A histidine set in a helix among leucines and isoleucines marks the binding site on the target, an arachnid beta-2-syntrophin, possibly a single domain of it. Beside the helix lie a strand edge and an arginine-rich patch. The binder is a 78-residue miniprotein. All structures and effects on binding described here are computed predictions, not laboratory measurements.

Target sequence: MLLKKVEKKASLSVMKKTEKRTQWQRIHLRTIHDDAGVVQWRPVFLAITDRDLLLYDLVPWTKEAWVVPVNSIPLVHTRLVHSNMPRRSSGVNVPGITDVTTFTLRLGTRQGVESRVMRVETHRDLAFWARHLVQGAHNAAFIMKEAHFSCLYQSQECVITVHFENGFILQDGRHHSILWQYPFEKLRMSADDGMRLVWLDFGGEDGEKELDLLQSPKPFIFTLHTFLSAKVIRLGLVA

Starting binder: MSNIRYSIEVKKLKNGGVLIKITFYDEETDDYEEMTIIISKDGEVSLVSSDMDKDKAKEVADEVLDNADELKELVKLL

In silico complex, binder last:
């Protein structure tokens, strides 16, 4: 009891000195699948900055500890799956999975999608994190304004830009000349193959564009989804 | 044939359209996939965005939209 109060207070003080808009809490991360499917939970510190989600194994008591999280991912690459759709459990003896105070965070990484199941102590804490993760991702999208991805288009080295306001801009890699650009609202469909390829369908004669991102398309797709969500829910996007 | 479960969220947009977010859970991979569909106030599909394989995304979207009578009526009521 007393030790937990001291840890929480100290963590808040460090965060305020380093990052004034940072939200943080000690939560529990599921560490499943190491053996026989036994679910285990370990305490971690999760922090939301204006751009990133940070995970620490220990409270970062110092400025130096703050700059070396165990895991860092842009908030625009994160998506929350609420606990009302439970994951398949590993059997009869999976305590604490699914029901009351857990959420799943999907991470669109360069190695593909990674999922983290997290548990908090109360429903109030669950509501807090659900709200702050979604709001944090949307705020990160507003701050980022645009994202750039190296790609091949028709075997040519290019850069595709996803711009929150201006949509999609494909430029060649040498001269930065615009090969095409489309407003966000012209996008009819997006999909990916989970390995390298993204398809953006702009409809009509503009049609479908195939981009080879040379690596996992999930950071691109998750960025696109976060921008879409932020535009639709908070800004009243007109499709 | 119970390897895939899903949930659906529906939100009304300021312009009279509807956003539909579908989250699929695959029991074999123990993971999720997401699809977002935007339907205009006129009942027409304006966007399908997903993190799925292209062929799967088209099949899922077509199946959802084949049952779209309920979705179109929902948009008119919203």
């Amino acid at each position: 009891m007393l030790l937990k109060k001291v840890e929480k207070k100290a963590s808040l003080s460090v965060m305020k000195k380093t990052e004034k808009r940072t939200q943080w809490q000690r939560i529990h991360l599921r560490t499943i699948h190491d053996d026989a499917g036994v679910v285990q939970w370990r305490p971690v510190f999760l922090a939301i900055t204006d751009r990133d989600l940070l995970l620490y194994d220990l409270v970062p008591w110092t400025k130096e500890a703050w700059v070396v999280p165990v895991n860092s991912i842009p908030l625009v690459h994160t998506r929350l799956v609420h606990s009302n759709m439970p994951r398949r459990s590993s059997g009869v003896n999976v305590p604490g999975i699914t029901d009351v105070t857990t959420f799943t965070l999907r991470l669109g990484t360069r190695q593909g999608v990674e999922s983290r199941v997290m548990r908090v102590e109360t429903h109030r804490d669950l509501a807090f994190w659900a709200r702050h993760l979604v709001q944090g991702a949307h705020n990160a999208a507003f701050i980022m304004k645009e994202a750039h991805f190296s790609c091949l288009y028709q075997s040519q080295e290019c850069v595709i830009t996803v711009h929150f306001e201006n949509g999609f801009i494909l430029q060649d890699g040498r001269h930065h000349s615009i090969l095409w650009q489309y407003p966000f609202e012209k996008l009819r469909m997006s999909a990916d193959d989970g390995m390298r390829l993204v398809w953006l369908d702009f409809g009509g004669e503009d049609g479908e564009k195939e981009l080879d991102l040379l690596q996992s398309p999930k950071p691109f797709i998750f960025t696109l989804h976060t921008f879409l969500s932020a535009k639709v829910i908070r800004l009243g996007l007109v499709a | 044939m119970s390897n895939i479960r899903y949930s659906i969220e529906v939100k009304k947009l300021k312009n009279g359209g509807v956003l539909i977010k579908i989250t699929f859970y695959d029991e074999e991979t123990d993971d999720y996939e997401e699809m977002t569909i935007i339907i205009s106030k006129d009942g027409e599909v304006s966007l399908v965005s997903s993190d799925m394989d292209k062929d799967k995304a088209k099949e899922v979207a077509d199946e959802v939209l084949d049952n779209a009578d309920e979705l179109k009526e929902l948009v008119k009521l919203l």

In the starting model, the binder's fourth strand runs along target R188 to D192 and passes that histidine, H225, while its second and third strands face R79, R87, R88 and R106. Every residue named with a number of 79 or above belongs to the target, and the rest belong to the binder. Each trial is compared with the parent, the best design up to that point.

## Trial 1: E33R

E33, on the binder's third strand, only grazes target R106. E33R ranks worse and is dropped. The model cannot place the mutant with confidence. A positive charge near R106 may be unwelcome, but there are no reliable contacts to confirm this.

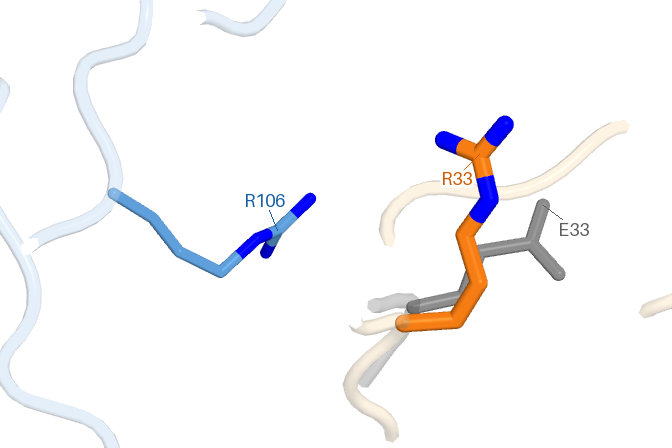
E33R beside target R106, with the old side chain in gray, the new one in orange and target residues in blue. The close-ups each come from a single predicted structure, whose polar contacts are dashed; the description keeps to bonds found in a majority of the models.

## Trial 2: Y25E+D51Y

Y25, on the second strand, lies against target R87 and R88 and hydrogen bonds to the R88 backbone. D51, on the fourth, forms a salt bridge with R106 and a hydrogen bond from its own backbone to K218. The double mutant is predicted to bind more weakly and is discarded. It has no dependable binding geometry, and the loss could come from either the missing ring or the missing charge pair.

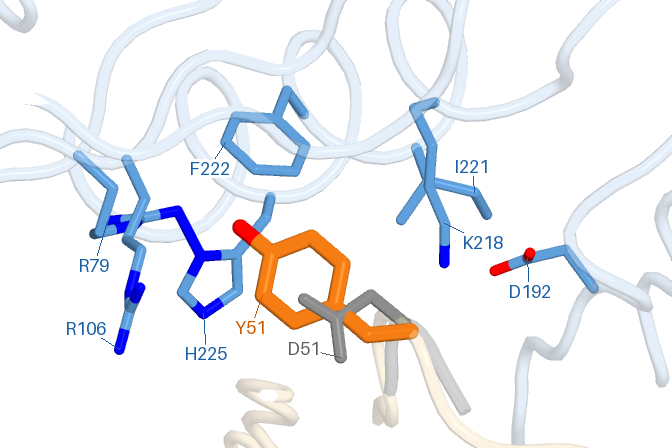
D51Y among target residues including R106, D192, K218 and H225.

## Trial 3: E34D

E34, on the third strand, rests against target R79 and forms a salt bridge with it. Shortening it to aspartate leaves the ranking about the same, and the parent stays. D34 keeps both interactions, although binder L47 loses contact with R188. Either acid seems able to reach R79.

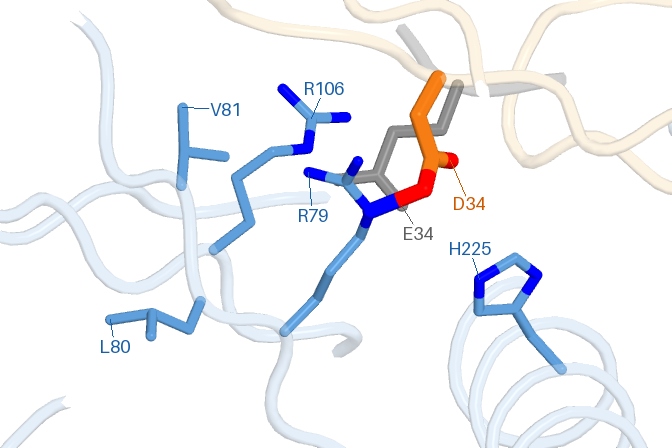
E34D with target R79, V81, R106 and H225 nearby.

## Trial 4: D51A

This mutation removes the carboxylate that pairs with target R106, leaving Y25 intact. The design ranks far worse and is rejected. No convincing complex emerges. Since alanine adds no bulk, the likely cause is the loss of a negative charge between R106 and K218.

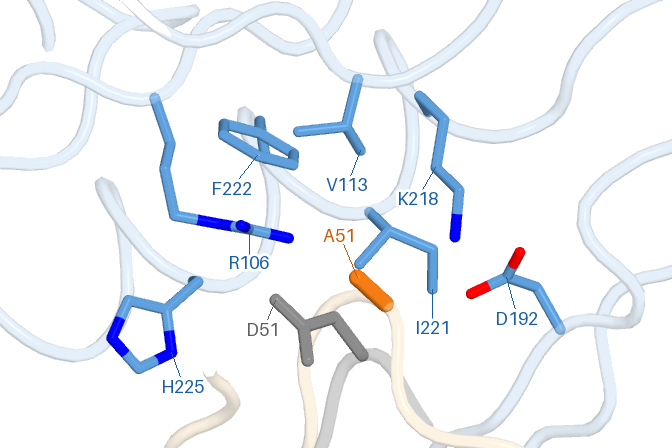
D51A near target R106, D192, K218 and I221.

## Trial 5: L19F

L19, on the second strand, packs against V232 of the target helix. With phenylalanine here the design is predicted to bind more tightly, and it becomes the parent. F19 meets the same valine, while the contact between L47 and R188 lapses. No new partner explains the gain, but the larger ring may cover this hydrophobic surface more fully.

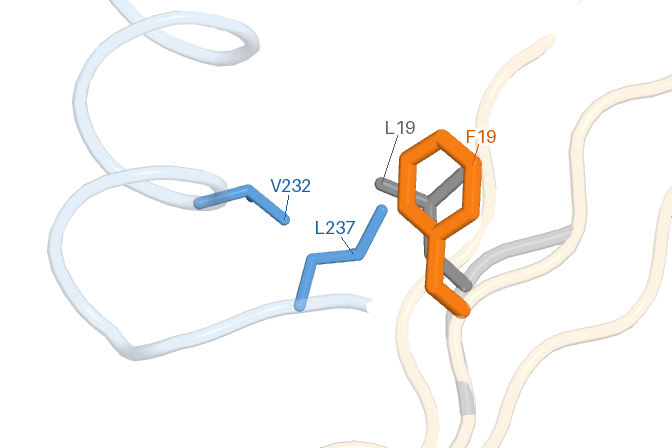
L19F next to target V232 and L237.

## Trial 6: K54V

K54, in the binder's first helix, lies against target A191 and W199 and forms a salt bridge with E208. K54V ranks worse, so lysine is retained. The mutant's position on the target is uncertain. Lysine offers a long hydrocarbon stem to the tryptophan and a charged tip to the glutamate, and the short, neutral valine probably replaces neither.

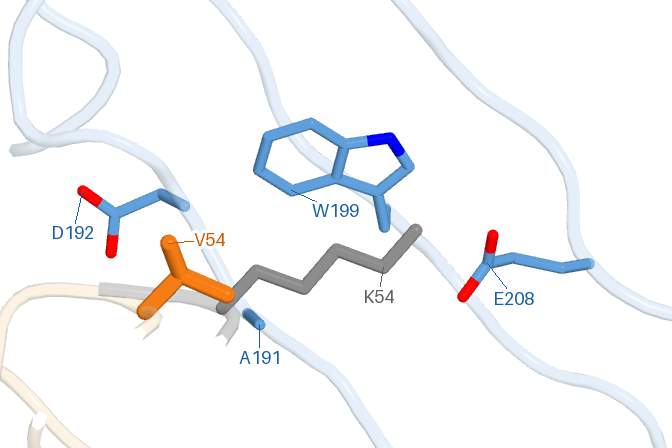
K54V with target A191, D192, W199 and E208.

## Trial 7: S7R

S7, on the first strand, sits against target M85. Arginine here is predicted to bind more weakly and is not kept. R7 merely brushes H82 and N84, and the M85 contact is gone. Elsewhere, binder K12 gains a backbone hydrogen bond with V238 and K14 meets L235, without making up the loss. A long cation may fit poorly beside a loop already rich in arginine.

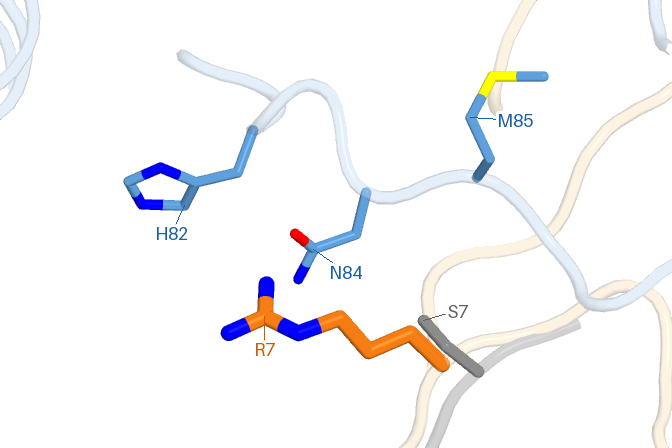
S7R beside target H82, N84 and M85.

## Trial 8: E9F+S49L

E9, on the first strand, has no consistent contact with the target. S49, on the fourth, hydrogen bonds to target S190 and H225. The pair ranks better, and both mutations enter the parent.

L49 trades the hydrogen bonds for packing against L224, H225 and L228, whereas F9 still has no regular partner. L47 regains R188, while D30 loses its salt bridge with R87 and T36 its contact with L228. Burial of leucine against a largely hydrophobic helix face is a plausible explanation, but neither mutation is tested alone.

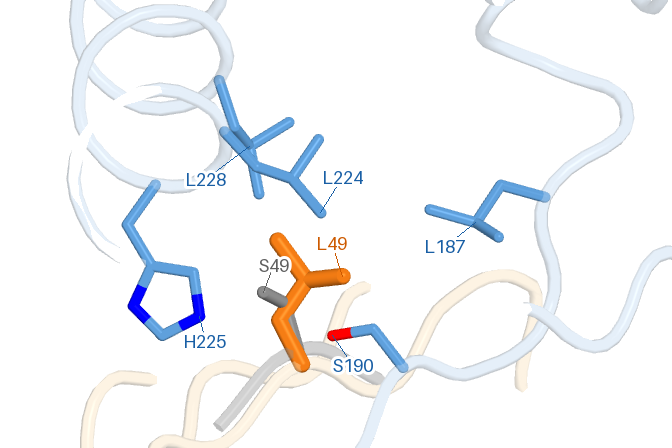
S49L among target L187, S190, L224, H225 and L228.

## Trial 9: S50A

S50, on the fourth strand, makes only glancing contact with target S190, D192, I221 and H225. The alanine mutant ranks far better and is carried forward with L19F+E9F+S49L.

A50 forms a backbone-to-backbone hydrogen bond with S190 and packs on A191. Removing a hydroxyl with no firm partner probably lets the strand settle against the target's strand edge. The wider interface shifts too: F9 reaches I233, while the contacts of K14 with G236 and D31 with S115 disappear, as does the packing of E34 on R79. The gain comes despite like charges drawing close, K21 to R79 and D51 to D192.

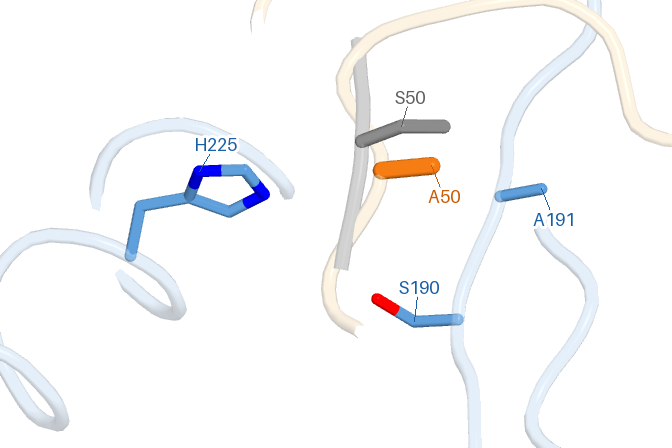
S50A with target S190, A191 and H225.

## Trial 10: T23Q

T23, on the second strand, has no lasting target contact in the current parent. T23Q makes no appreciable difference to predicted binding and is not adopted. The longer glutamine hydrogen bonds to the backbone of target L80 and packs on V81. These contacts may only repay the cost of ordering and desolvating a flexible polar side chain.

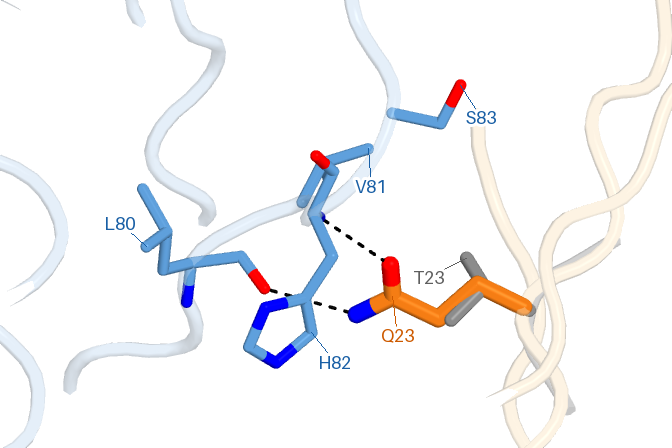
T23Q near target L80, V81, H82 and S83.

## Trial 11: T23Q+T36L

The same glutamine is now combined with a mutation at T36, a third-strand residue that touches target L228. The design ranks about level with the parent, which stands. Q23 again bonds to the L80 backbone, and L36 covers H225 as well as L228. F19 also reaches L228, and K21 is no longer close to R79. These changes look favorable, so the contacts do not explain the flat result.

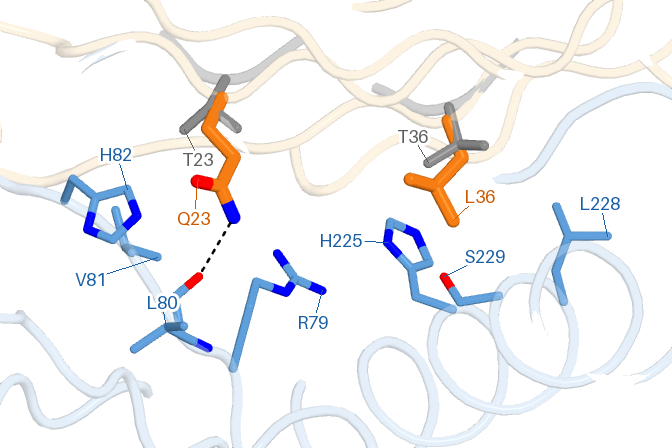
T23Q+T36L with target residues including L80, V81, H225 and L228.

## Trial 12: N15Y

N15, in a binder loop, packs against target V238. N15Y is predicted to bind more weakly, and asparagine stays. The tyrosine leaves V238 and only skims G236, while the distant salt bridge between D31 and R106 is lost. The ring may be too bulky for this spot, or the loop may need the backbone shapes that asparagine readily adopts.

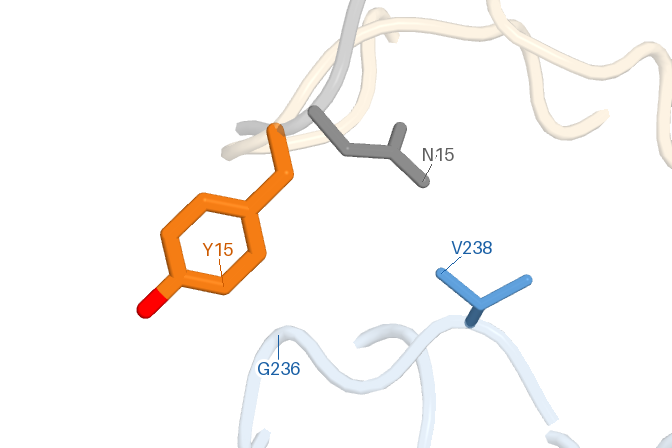
N15Y beside target G236 and V238.

## Trial 13: E33R+T36L

E33 has no stable target contact in this parent, and T36 lies on target L228. Mutating both leaves the ranking essentially unchanged, so neither mutation is kept. L36 again packs on H225 and L228, while R33 sits near the like charges of R106 and K218. F19 gains L228, and E34 and the A50 backbone hydrogen bond to H225, but V48 and A50 lose their packing on M189 and A191. Gains along the helix may offset losses along the strand.

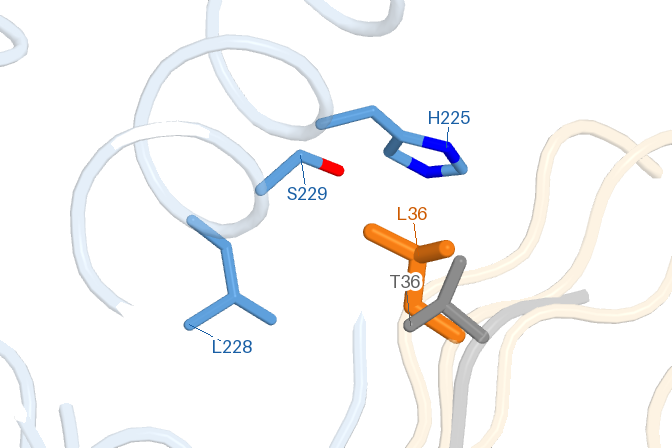
T36L with target H225, L228 and S229.

## Trial 14: V48A

V48, on the fourth strand, pairs through its backbone with target R188 and S190 and rests its side chain on M189. V48A ranks worse and is set aside. A48 keeps its backbone bonds but loses M189, and farther along, M52 and D53 lose their backbone bonds with D192. New contacts by F19, D31 and K54 do not compensate. Valine's branched side chain, which favors strand conformations, probably helps hold the whole segment in place.

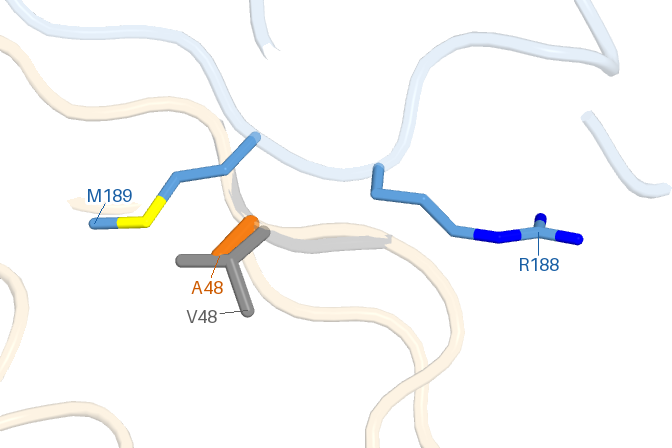
V48A against target R188 and M189.

## Trial 15: Y25F+V48A

Here the valine that packs on target M189 is again replaced, together with Y25, which now only lightly touches the loop from M85 to R88. Predicted binding is far weaker, and the parent is retained. A48 keeps just its backbone bonds, and F25 retains only a faint contact with M85. The drop exceeds that for V48A alone, suggesting that the tyrosine hydroxyl matters, at least in this weakened setting. Its slight contacts do not show why.

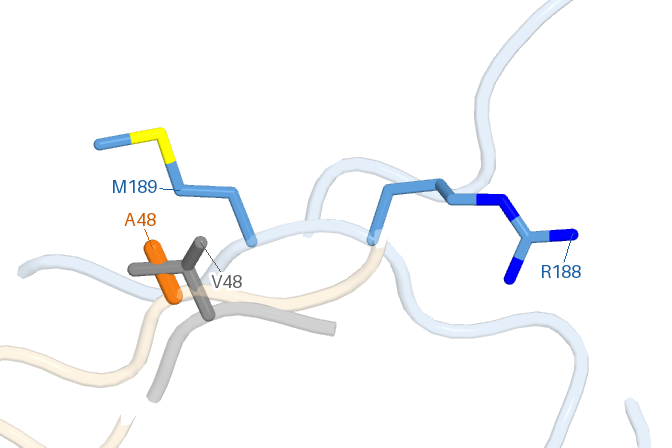
V48A, from the double mutant, with target R188 and M189.

## Trial 16: E33R

E33, still without a regular partner on the target, is now mutated alone in the current parent. The result is about a tie, and glutamate stays. R33 lies near target R106 and K218. S7 and F19 pick up M85 and L228, while Y32 and A50 lose their packing on R106 and A191. The same mutation ranks worse in trial 1, so the improved interface may tolerate a charge that the starting one does not.

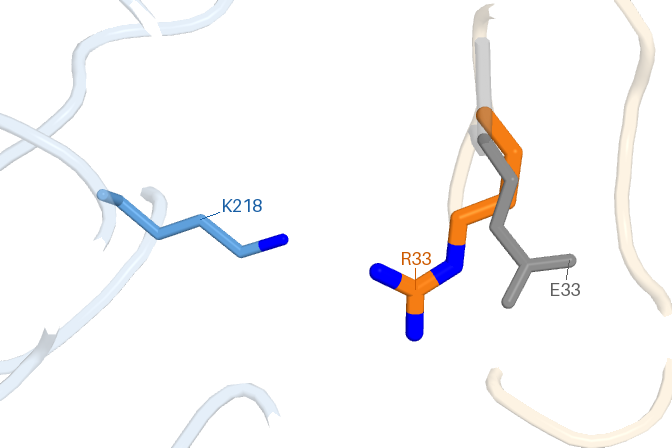
E33R near target K218.

## Trial 17: Y6P+D51S

Y6, on the first strand, makes no sustained target contact. D51 now forms salt bridges with target R106 and K218 and packs on I221, with D192 nearby. The double mutant ranks worse and is not carried forward.

S51 keeps only a hydrogen bond from its backbone to K218, and P6 stays clear of the target. F19 exchanges I233 for L228, and A50 loses A191. Losing the acid fits the result for D51A, but proline may also disturb the binder's sheet, so the two effects cannot be separated.

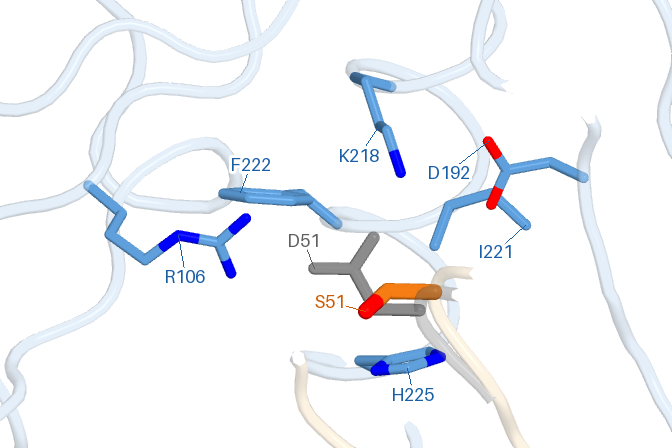
D51S among target R106, D192, K218, I221 and H225.

## The final design

The best design is that of trial 9, which carries E9F+L19F+S49L+S50A. It ranks far better than the starting binder, and its interface is predicted with confidence.

Final binder: MSNIRYSIFVKKLKNGGVFIKITFYDEETDDYEEMTIIISKDGEVSLVLADMDKDKAKEVADEVLDNADELKELVKLL

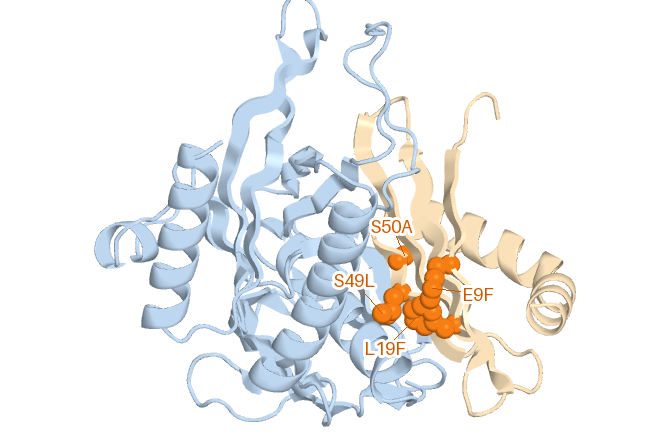
The final complex, with the target in pale blue, the binder in pale orange and the side chains that differ from the start as orange spheres.

## What the predictions favor

The predictions favor a binder strand that pairs with target R188 to D192, using the backbone from S46 to D53. Along it, position 48 does better with valine than alanine against M189, and position 50 does far better with alanine than serine beside A191.

The target helix from L224 to I233 appears to suit hydrophobic side chains. Phenylalanine at 19 covers V232, leucines at 47 and 49 meet L228, and F9 touches I233, although F9 and L49 are supported only as a pair.

Two charged positions flank this core: an aspartate at 51 between target R106 and K218, and a lysine at 54 that spans W199 and E208. At 34, either acid pairs with R79.

The models argue against removing the charge at 51 or 54, trimming V48, especially together with the Y25 hydroxyl, and placing arginine at 7 or tyrosine at 15. Arginine at 33 is neutral at best, and the added contacts from glutamine at 23 or leucine at 36 bring no predicted gain in binding.